User: The target is a DinB family protein from the Bacteroidota/Chlorobiota group.

Target sequence: MNRPQPDEHAPFYKGYIETVADDVIDELETQAHAFPDFLKALPPEKADYAYAEEKWTLKELLGHIIDTERIMTYRILCISRQDPTPLPGFDENEYVKKSSYLNQDFGKLIEEFGVLRRANLYLFRSLQESELSYRGMANNCTVSVRALLFIIAGHVNHHRRIITERYL

Starting nanobody, numbered sequentially along its chain: QLQLVESGGGLVQAGGSLRLSCTASGSSYRMGWFRQGPGKEREFVAVIRVSSGTTYYVDSVKGRFTISRDNAKNTLYLQMNSLKSEDTAVYYCAAIPDEYALEFAYWGKGTRVTVSS

The predicted pose of the binder on its target:
Amino acid sequence: MNRPQPDEHAPFYKGYIETVADDVIDELETQAHAFPDFLKALPPEKADYAYAEEKWTLKELLGHIIDTERIMTYRILCISRQDPTPLPGFDENEYVKKSSYLNQDFGKLIEEFGVLRRANLYLFRSLQESELSYRGMANNCTVSVRALLFIIAGHVNHHRRIITERYL
Amino acid sequence: QLQLVESGGGLVQAGGSLRLSCTASGSSYRMGWFRQGPGKEREFVAVIRVSSGTTYYVDSVKGRFTISRDNAKNTLYLQMNSLKSEDTAVYYCAAIPDEYALEFAYWGKGTRVTVSS
């Protein structure tokens, strides 16, 4: 799969996209197992750990990753269907704050990520080259279906780095 | 909770310059400017990563607009030079609050810039 051109996304997504290999579908498939395996290998007490006051626990961070994949996949669906409707942004912090993630089992959240990704992969694998090139408006920014795939994968890579650097 | 207040809009002749300001009530990870011209959708203009100072611009403003930030004042600037009639828009300040977030969740109410020919 070709990488997104610079005009397929707002420039501030570049940092996420740069972490992703050229075969984004293969990377998304690998993450379905590799990210859960990474999380399961963490010390169990880290699930409720935050590295500083006002920072998310790992449960909240994983919940945010799940929220983001749901939102970004919805954008992929709408844009790949050529729906011209501008799509809203979301307030990630408020979504976590209003959630019940702190009260959920970490193992169940890990399972939810894996199931969500595996379900979404049916849509992602079905996308033809023409659909990958479609552009829409999300959070007041132009974005392609291709770029959204790379952003989903890169967002997981971004947060895996944060976990490794700050939570361990 | 982060509040953003823009100022500095006004009427300016084509070829002129204008400086927009945006005062933030707290720190953020990225700050940016968007604009919405008459009858158009809101579009990205420029963004700065607060910690590194790294900037990005939409192509139509490169070389004419400069985004910058005064960290001590929590104030974002947009210096607009060589203004054109197509730069006429309401300009919005926006922020991404922290490194966890991908989205511009906080928006100002906007400041109007009119470029007369």
């Amino acid at each position: 799969m070709n990488r997104p051109q610079p005009d397929e996304h707002a420039p501030f997504y570049k940092g996420y996209i740069e972490t992703v290999a050229d075969d984004v579908i293969d990377e998304l498939e690998t993450q379905a197992h590799a990210f859960p395996d990474f999380l399961k290998a963490l010390p169990p007490e880290k699930a409720d750990y935050a590295y500083a006051e006002e920072k998310w626990t790992l449960k909240e961070l994983l919940g945010h990753i799940i929220d983001t994949e749901r939102i970004m996949t919805y954008r992929i669906l709408c844009i790949s269907r050529q729906d011209p409707t501008p799509l809203p942004g979301f307030d990630e912090n408020e979504y976590v704050k209003k959630s019940s993630y702190l009260n959920q089992d970490f193992g169940k959240l890990i399972e939810e990520f894996g199931v969500l990704r595996r379900a979404n992969l049916y849509l992602f694998r079905s996308l033809q080259e023409s659909e990958l090139s479609y552009r829409g408006m999300a959070n007041n920014c132009t974005v392609s279906v291709r770029a959204l795939l790379f952003i989903i994968a890169g967002h997981v890579n971004h947060h895996r780095r944060i976990i490794t650097e700050r939570y361990l | 909770q982060l509040q953003l207040v823009e100022s500095g809009g006004g009427l300016v002749q084509a070829g002129g310059s204008l400086r927009l300001s945006c005062t933030a009530s707290g720190s953020s990870y990225r700050m940016g400017w968007f604009r919405q011209g008459p009858g158009k959708e809101r579009e990205f203009v420029a963004v700065i990563r607060v910690s590194s100072g790294t900037t990005y611009y939409v192509d139509s403003v490169k070389g004419r607009f400069t985004i910058s930030r005064d960290n001590a004042k929590n104030t974002l600037y947009l210096q607009m030079n060589s203004l054109k009639s197509e730069d006429t828009a309401v300009y919005y300040c926006a922020a991404i609050p922290d490194e966890y977030a991908l989205e511009f969740a906080y928006w100002g109410k906007g400041t109007r810039v009119t470029v007369s020919s």

All structures and effects on binding discussed here are computed, not measured.

What does E103M do to the nanobody?

Model: E103M is predicted to impair binding severely. The binder's Glu103 forms a salt bridge with the target's Arg75 and a hydrogen bond with its Tyr13. Methionine has no carboxylate to serve these partners, which may explain the drop, though the mutant cannot be placed reliably on the target. The starting design remains the incumbent, the best so far.

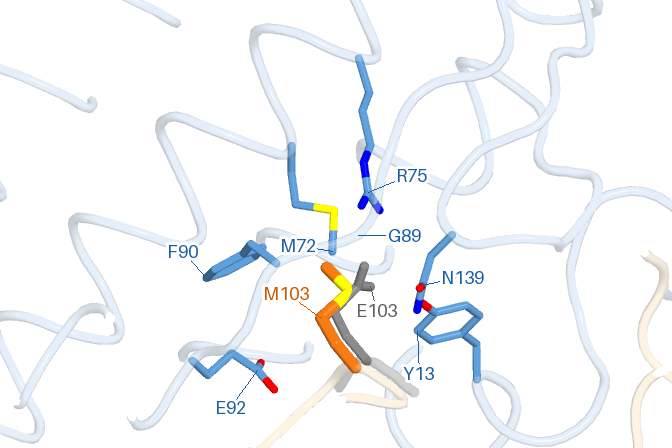
E103M, with the old side chain in gray, the new one in orange, and target residues including Tyr13, Arg75 and Glu92 in blue. In every panel, a dashed line is a polar contact in that particular model; the description keeps to bonds found in a majority of the models.

User: How does Y100I fare?

Model: It ranks far lower than the incumbent. The binder's Tyr100 lies against the target's Lys55, Trp56, Leu61 and His159, and hydrogen-bonds to Tyr167 and the Trp56 backbone. Isoleucine keeps the backbone hydrogen bonds to target His64 and His159, but its side chain reaches only Trp56 and His159. The lost contacts may matter, or a side chain that branches so near the backbone may fit poorly here.

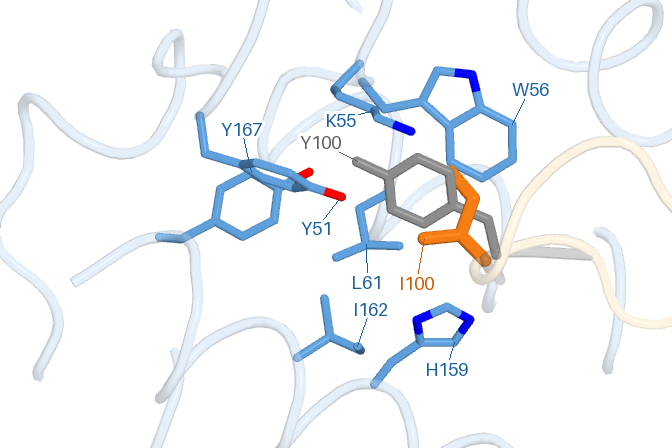
Y100I with target residues including Lys55, Trp56, His159 and Tyr167.

User: What about A101Y together with L102F?

Model: The pair is computed to be unfavorable and is dropped. Tyr101 meets the target's Glu92 and hydrogen-bonds to Asn93, but lacks alanine's backbone bond to Tyr16. Phe102 keeps leucine's contacts with target Tyr13, Tyr16, Thr68 and His155 and adds Met72 and Ile151, while the binder's Glu103 loses some packing. The added rings may crowd the loop, but neither can be blamed alone.

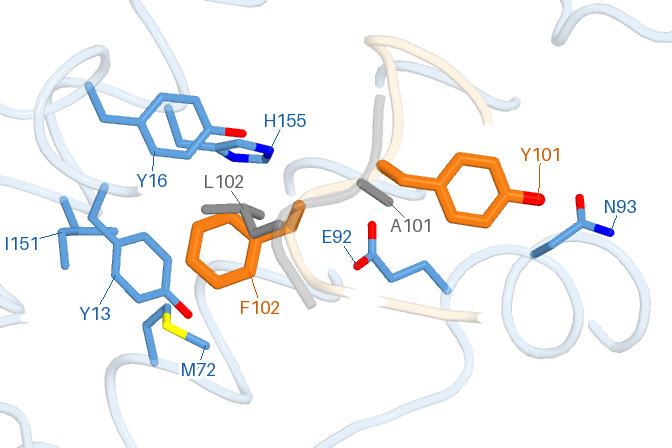
A101Y and L102F with target residues including Tyr16, Met72, Glu92 and Asn93.

User: And I96E with Y100F?

Model: This mutant is predicted to be very harmful, and it yields no dependable model of the complex. I96E puts a charge where isoleucine touches the target's nonpolar Phe12, and Y100F removes a hydrogen-bonding hydroxyl. Either could contribute.

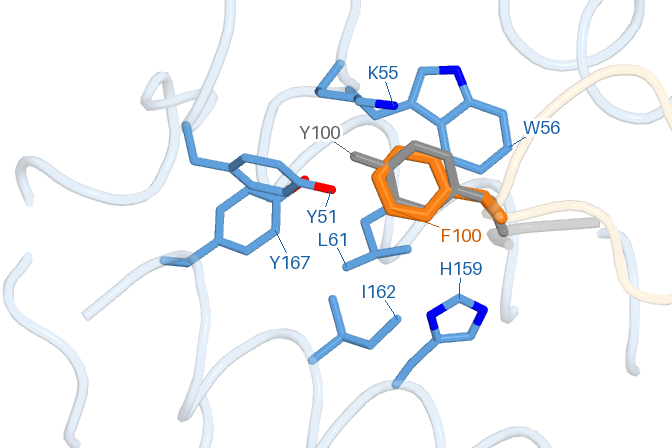
Y100F with target residues including Trp56, Leu61 and Tyr167.

User: What happens with A105W?

Model: A105W ranks lower. Alanine rests against the target's Asp91, whereas tryptophan contacts Phe12. Some packing appears elsewhere, but the binder's Phe34 loses target Asn140 and Cys141, and binder Tyr100 loses its backbone bond to His159. This suggests that making room for the large ring shifts the wider interface.

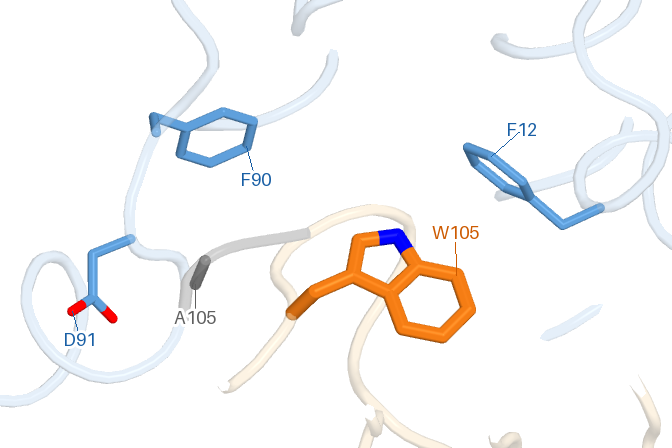
A105W beside the target's Phe12, Phe90 and Asp91.

User: How does A101N compare?

Model: A101N is predicted to improve binding, and this mutant becomes the incumbent. Asparagine keeps the backbone bond to the target's Tyr16 and adds hydrogen bonds to Glu92 and Asn93, which alanine's methyl group cannot make. A compact amide seems well matched to these polar neighbors. Elsewhere, binder Asp98 gains a salt bridge with target Lys55, while binder Tyr100 loses some packing and its bond to the Trp56 backbone.

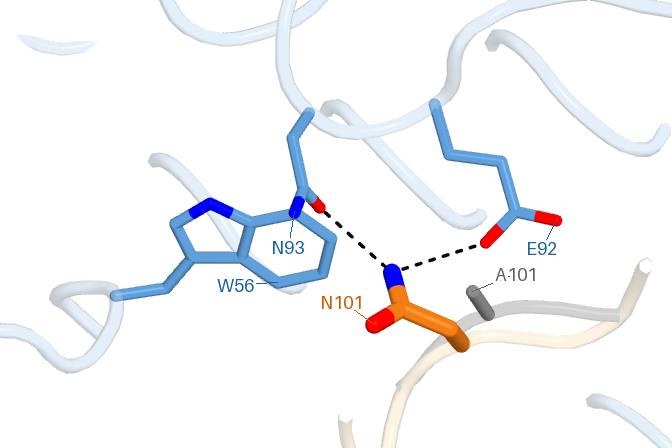
A101N beside the target's Trp56, Glu92 and Asn93.

User: What do R30Y and Y100S do on that background?

Model: Together they rank higher, and both join Asn101 in the incumbent. Tyr30 stays against the target's Phe12, though without arginine's hydrogen bond to that residue's backbone. Ser100 gives up contact with target Lys55 but still touches Trp56 and keeps the backbone bonds to His64 and His159. A ring at binder position 100 is therefore dispensable in this setting. The contacts do not explain the gain, and neither mutation can take sole credit.

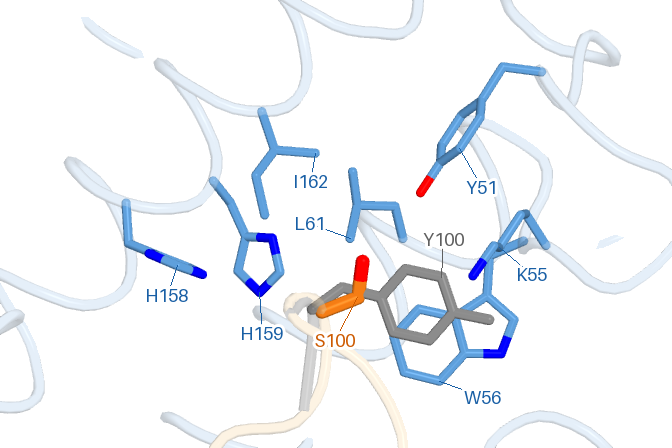
Y100S with target residues including Lys55, Trp56 and His159.

User: What is the effect of N101S?

Model: It is computed to be strongly unfavorable. Serine retains the backbone bond to the target's Tyr16 but loses the hydrogen bonds to Glu92 and Asn93, probably because it is too short. The binder's Phe104 also loses a backbone bond to target Asn139.

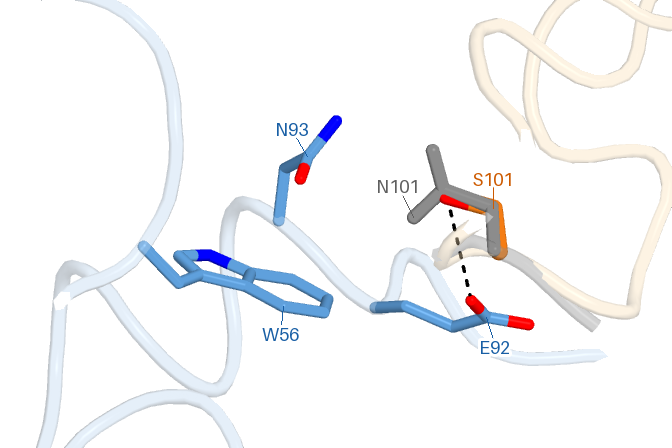
N101S near the target's Trp56, Glu92 and Asn93.

User: And N101K?

Model: Lysine is predicted to impair binding, so Asn101 stays. Lys101 still bonds to the target's Tyr16 and Asn93 and lies along Trp56 and Glu92. Despite their opposite charges, it forms no salt bridge with Glu92, and the hydrogen bond there is gone, as is binder Phe104's bond to Asn139. Hydrogen-bond geometry appears to count for more than charge here.

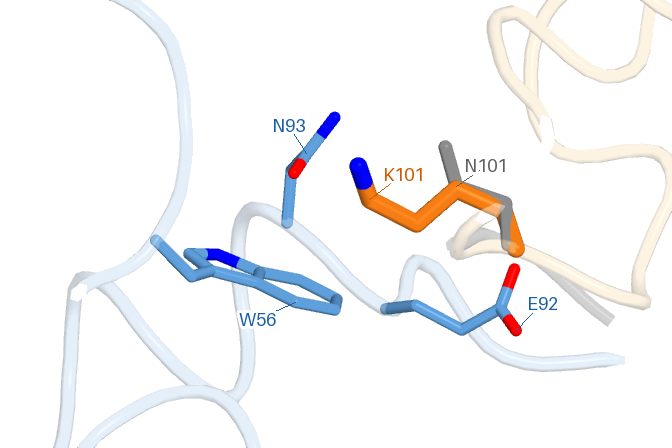
N101K with the target's Trp56, Glu92 and Asn93.

User: How about S100I combined with L102E?

Model: That mutant ranks far lower. Ile100 adds packing with the target's His159 and Ile162 but loses the backbone bonds to His64 and His159. Glu102 hydrogen-bonds to those histidines and His155, yet gives up leucine's contacts with Tyr13, Met72 and Ile151 and brings a negative charge close to target Glu92. Lost backbone bonding, lost nonpolar packing and repulsion are all plausible causes, and this pair cannot separate them.

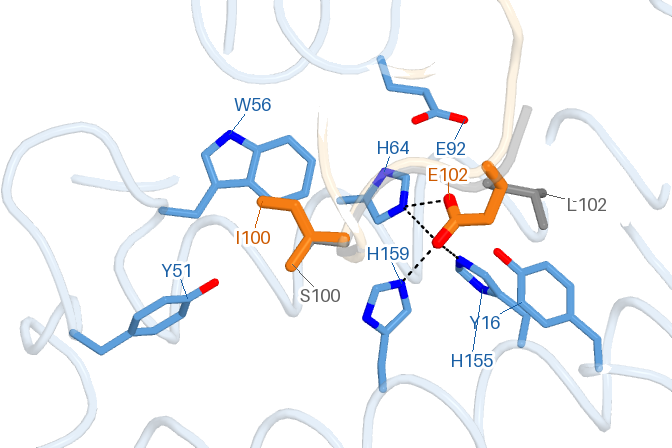
S100I and L102E with target residues including His64, Glu92, His155 and His159.

User: What does Y30F do?

Model: Y30F is predicted to be harmless, ranking about level with the incumbent, which keeps Tyr30. Either ring sits against the target's Phe12, so the hydroxyl seems to contribute little.

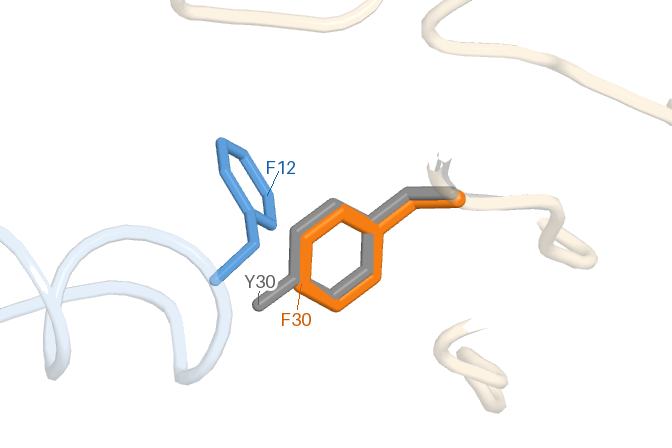
Y30F next to the target's Phe12.

User: How does D98W turn out?

Model: It is predicted to be harmful. The binder's Asp98 pairs with the positive charge of target Lys55, and tryptophan replaces that salt bridge with packing against Lys55 and Trp56. The added surface apparently does not make up for the lost charge pair.

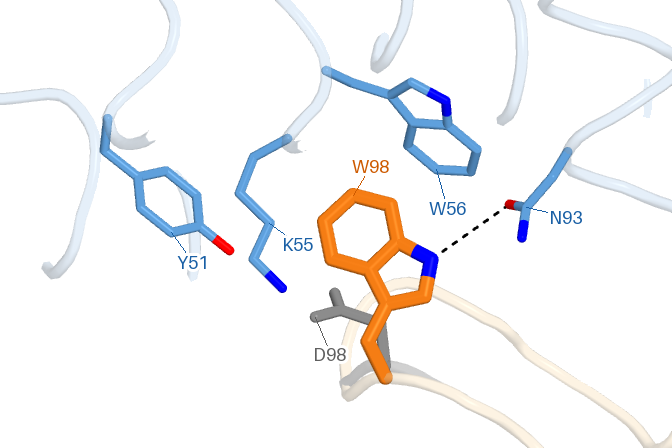
D98W with the target's Tyr51, Lys55, Trp56 and Asn93.

User: What about F104M?

Model: F104M is computed to be favorable and enters the incumbent. Like phenylalanine, methionine touches the target's Phe12 and bonds through its backbone to Asn139. A flexible side chain might settle more comfortably there, but the unchanged contacts leave the gain unexplained.

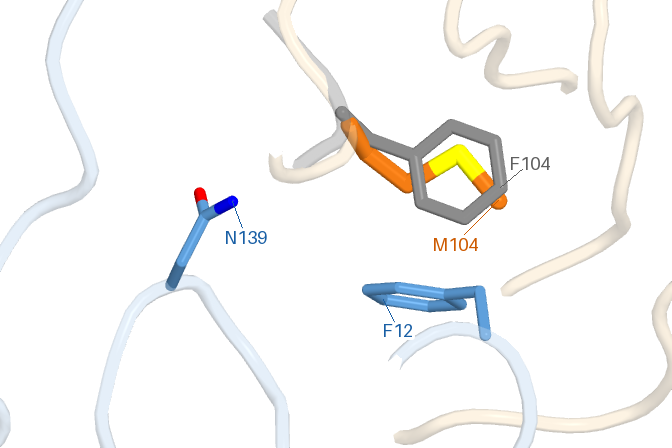
F104M beside the target's Phe12 and Asn139.

User: Where does L102Y rank?

Model: It ranks lower, so Leu102 stays. Tyrosine keeps leucine's contacts with the target's Tyr13, Tyr16, Met72 and His155, adds Thr68 and Ile151, and hydrogen-bonds to Arg75. These additions do not account for the decline. The ring may be too bulky for the pocket, which would also fit the earlier mutant containing L102F.

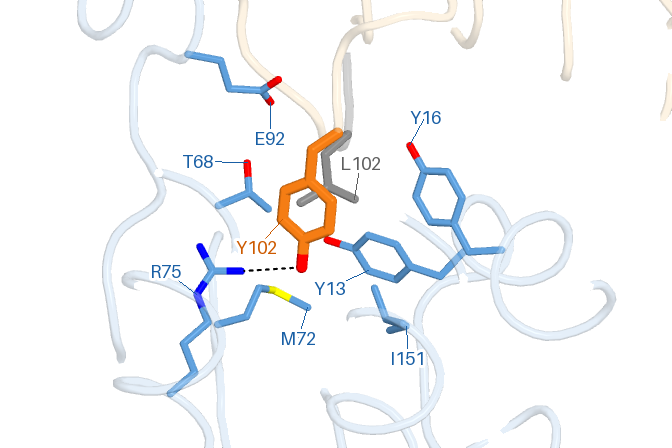
L102Y with target residues including Tyr13, Tyr16, Met72 and Arg75.

User: And Y30R with N101P?

Model: The combination is predicted to impair binding greatly and is not kept. No trustworthy bound structure emerges, so the cause is uncertain. Proline has neither a backbone NH nor a side-chain amide, which puts Asn101's bonds to the target's Tyr16, Glu92 and Asn93 at risk. Restoring arginine beside target Phe12 may also play a part.

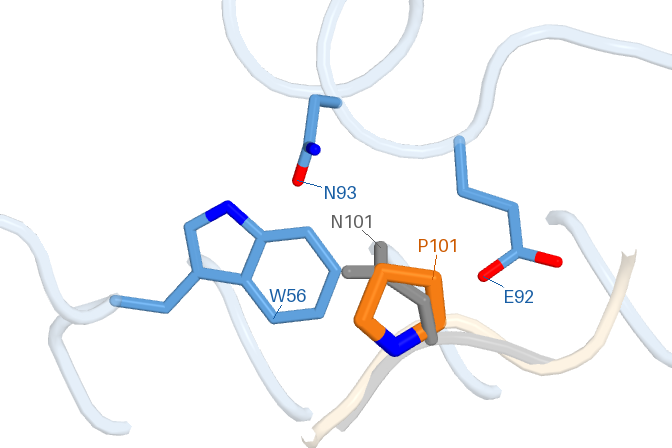
N101P near the target's Trp56, Glu92 and Asn93.

User: Which design ranks highest overall?

Model: The one carrying R30Y, Y100S, A101N and F104M. It ranks far higher than the start, and its interface is predicted with confidence.

Its sequence: QLQLVESGGGLVQAGGSLRLSCTASGSSYYMGWFRQGPGKEREFVAVIRVSSGTTYYVDSVKGRFTISRDNAKNTLYLQMNSLKSEDTAVYYCAAIPDESNLEMAYWGKGTRVTVSS

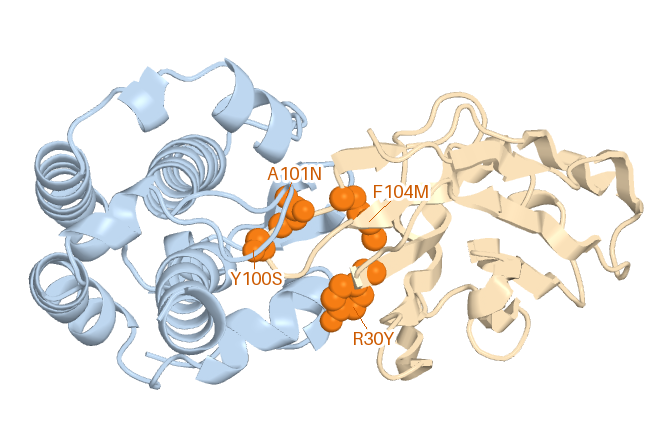
The final complex, with the target in pale blue, the binder in pale orange and the side chains that differ from the start as orange spheres.

User: What does this target want from a binder?

Model: The predictions favor an interface carried by binder residues 98 to 104. Acidic side chains meet the target's basic ones: Asp98 with Lys55, Glu103 with Arg75, and Glu99, which no mutant tests, with Arg166. Position 101 does best with asparagine, whose amide reaches target Glu92 and Asn93. Position 102 suits a medium-sized nonpolar residue, leucine, among target Tyr13, Tyr16, Met72 and His155. Position 100 can be as small as serine, at least alongside Tyr30 and Asn101, with its backbone bonded to target His64 and His159.

Around the target's Phe12, the predictions favor methionine over phenylalanine at binder position 104 and accept tyrosine or phenylalanine at 30, with Ile96 also in contact. The binder's Phe44, Val47 and Tyr56 cover target Pro11, and its Phe34, Arg42 and Trp107 meet target Asn140, though none of these is varied.

The predictions argue against trading the acids at 98 or 103 for nonpolar residues, replacing Asn101, putting isoleucine at 100, and adding large rings at 102 or 105. Negative charge at 96 or 102 is also suspect, though that evidence comes only from paired mutations.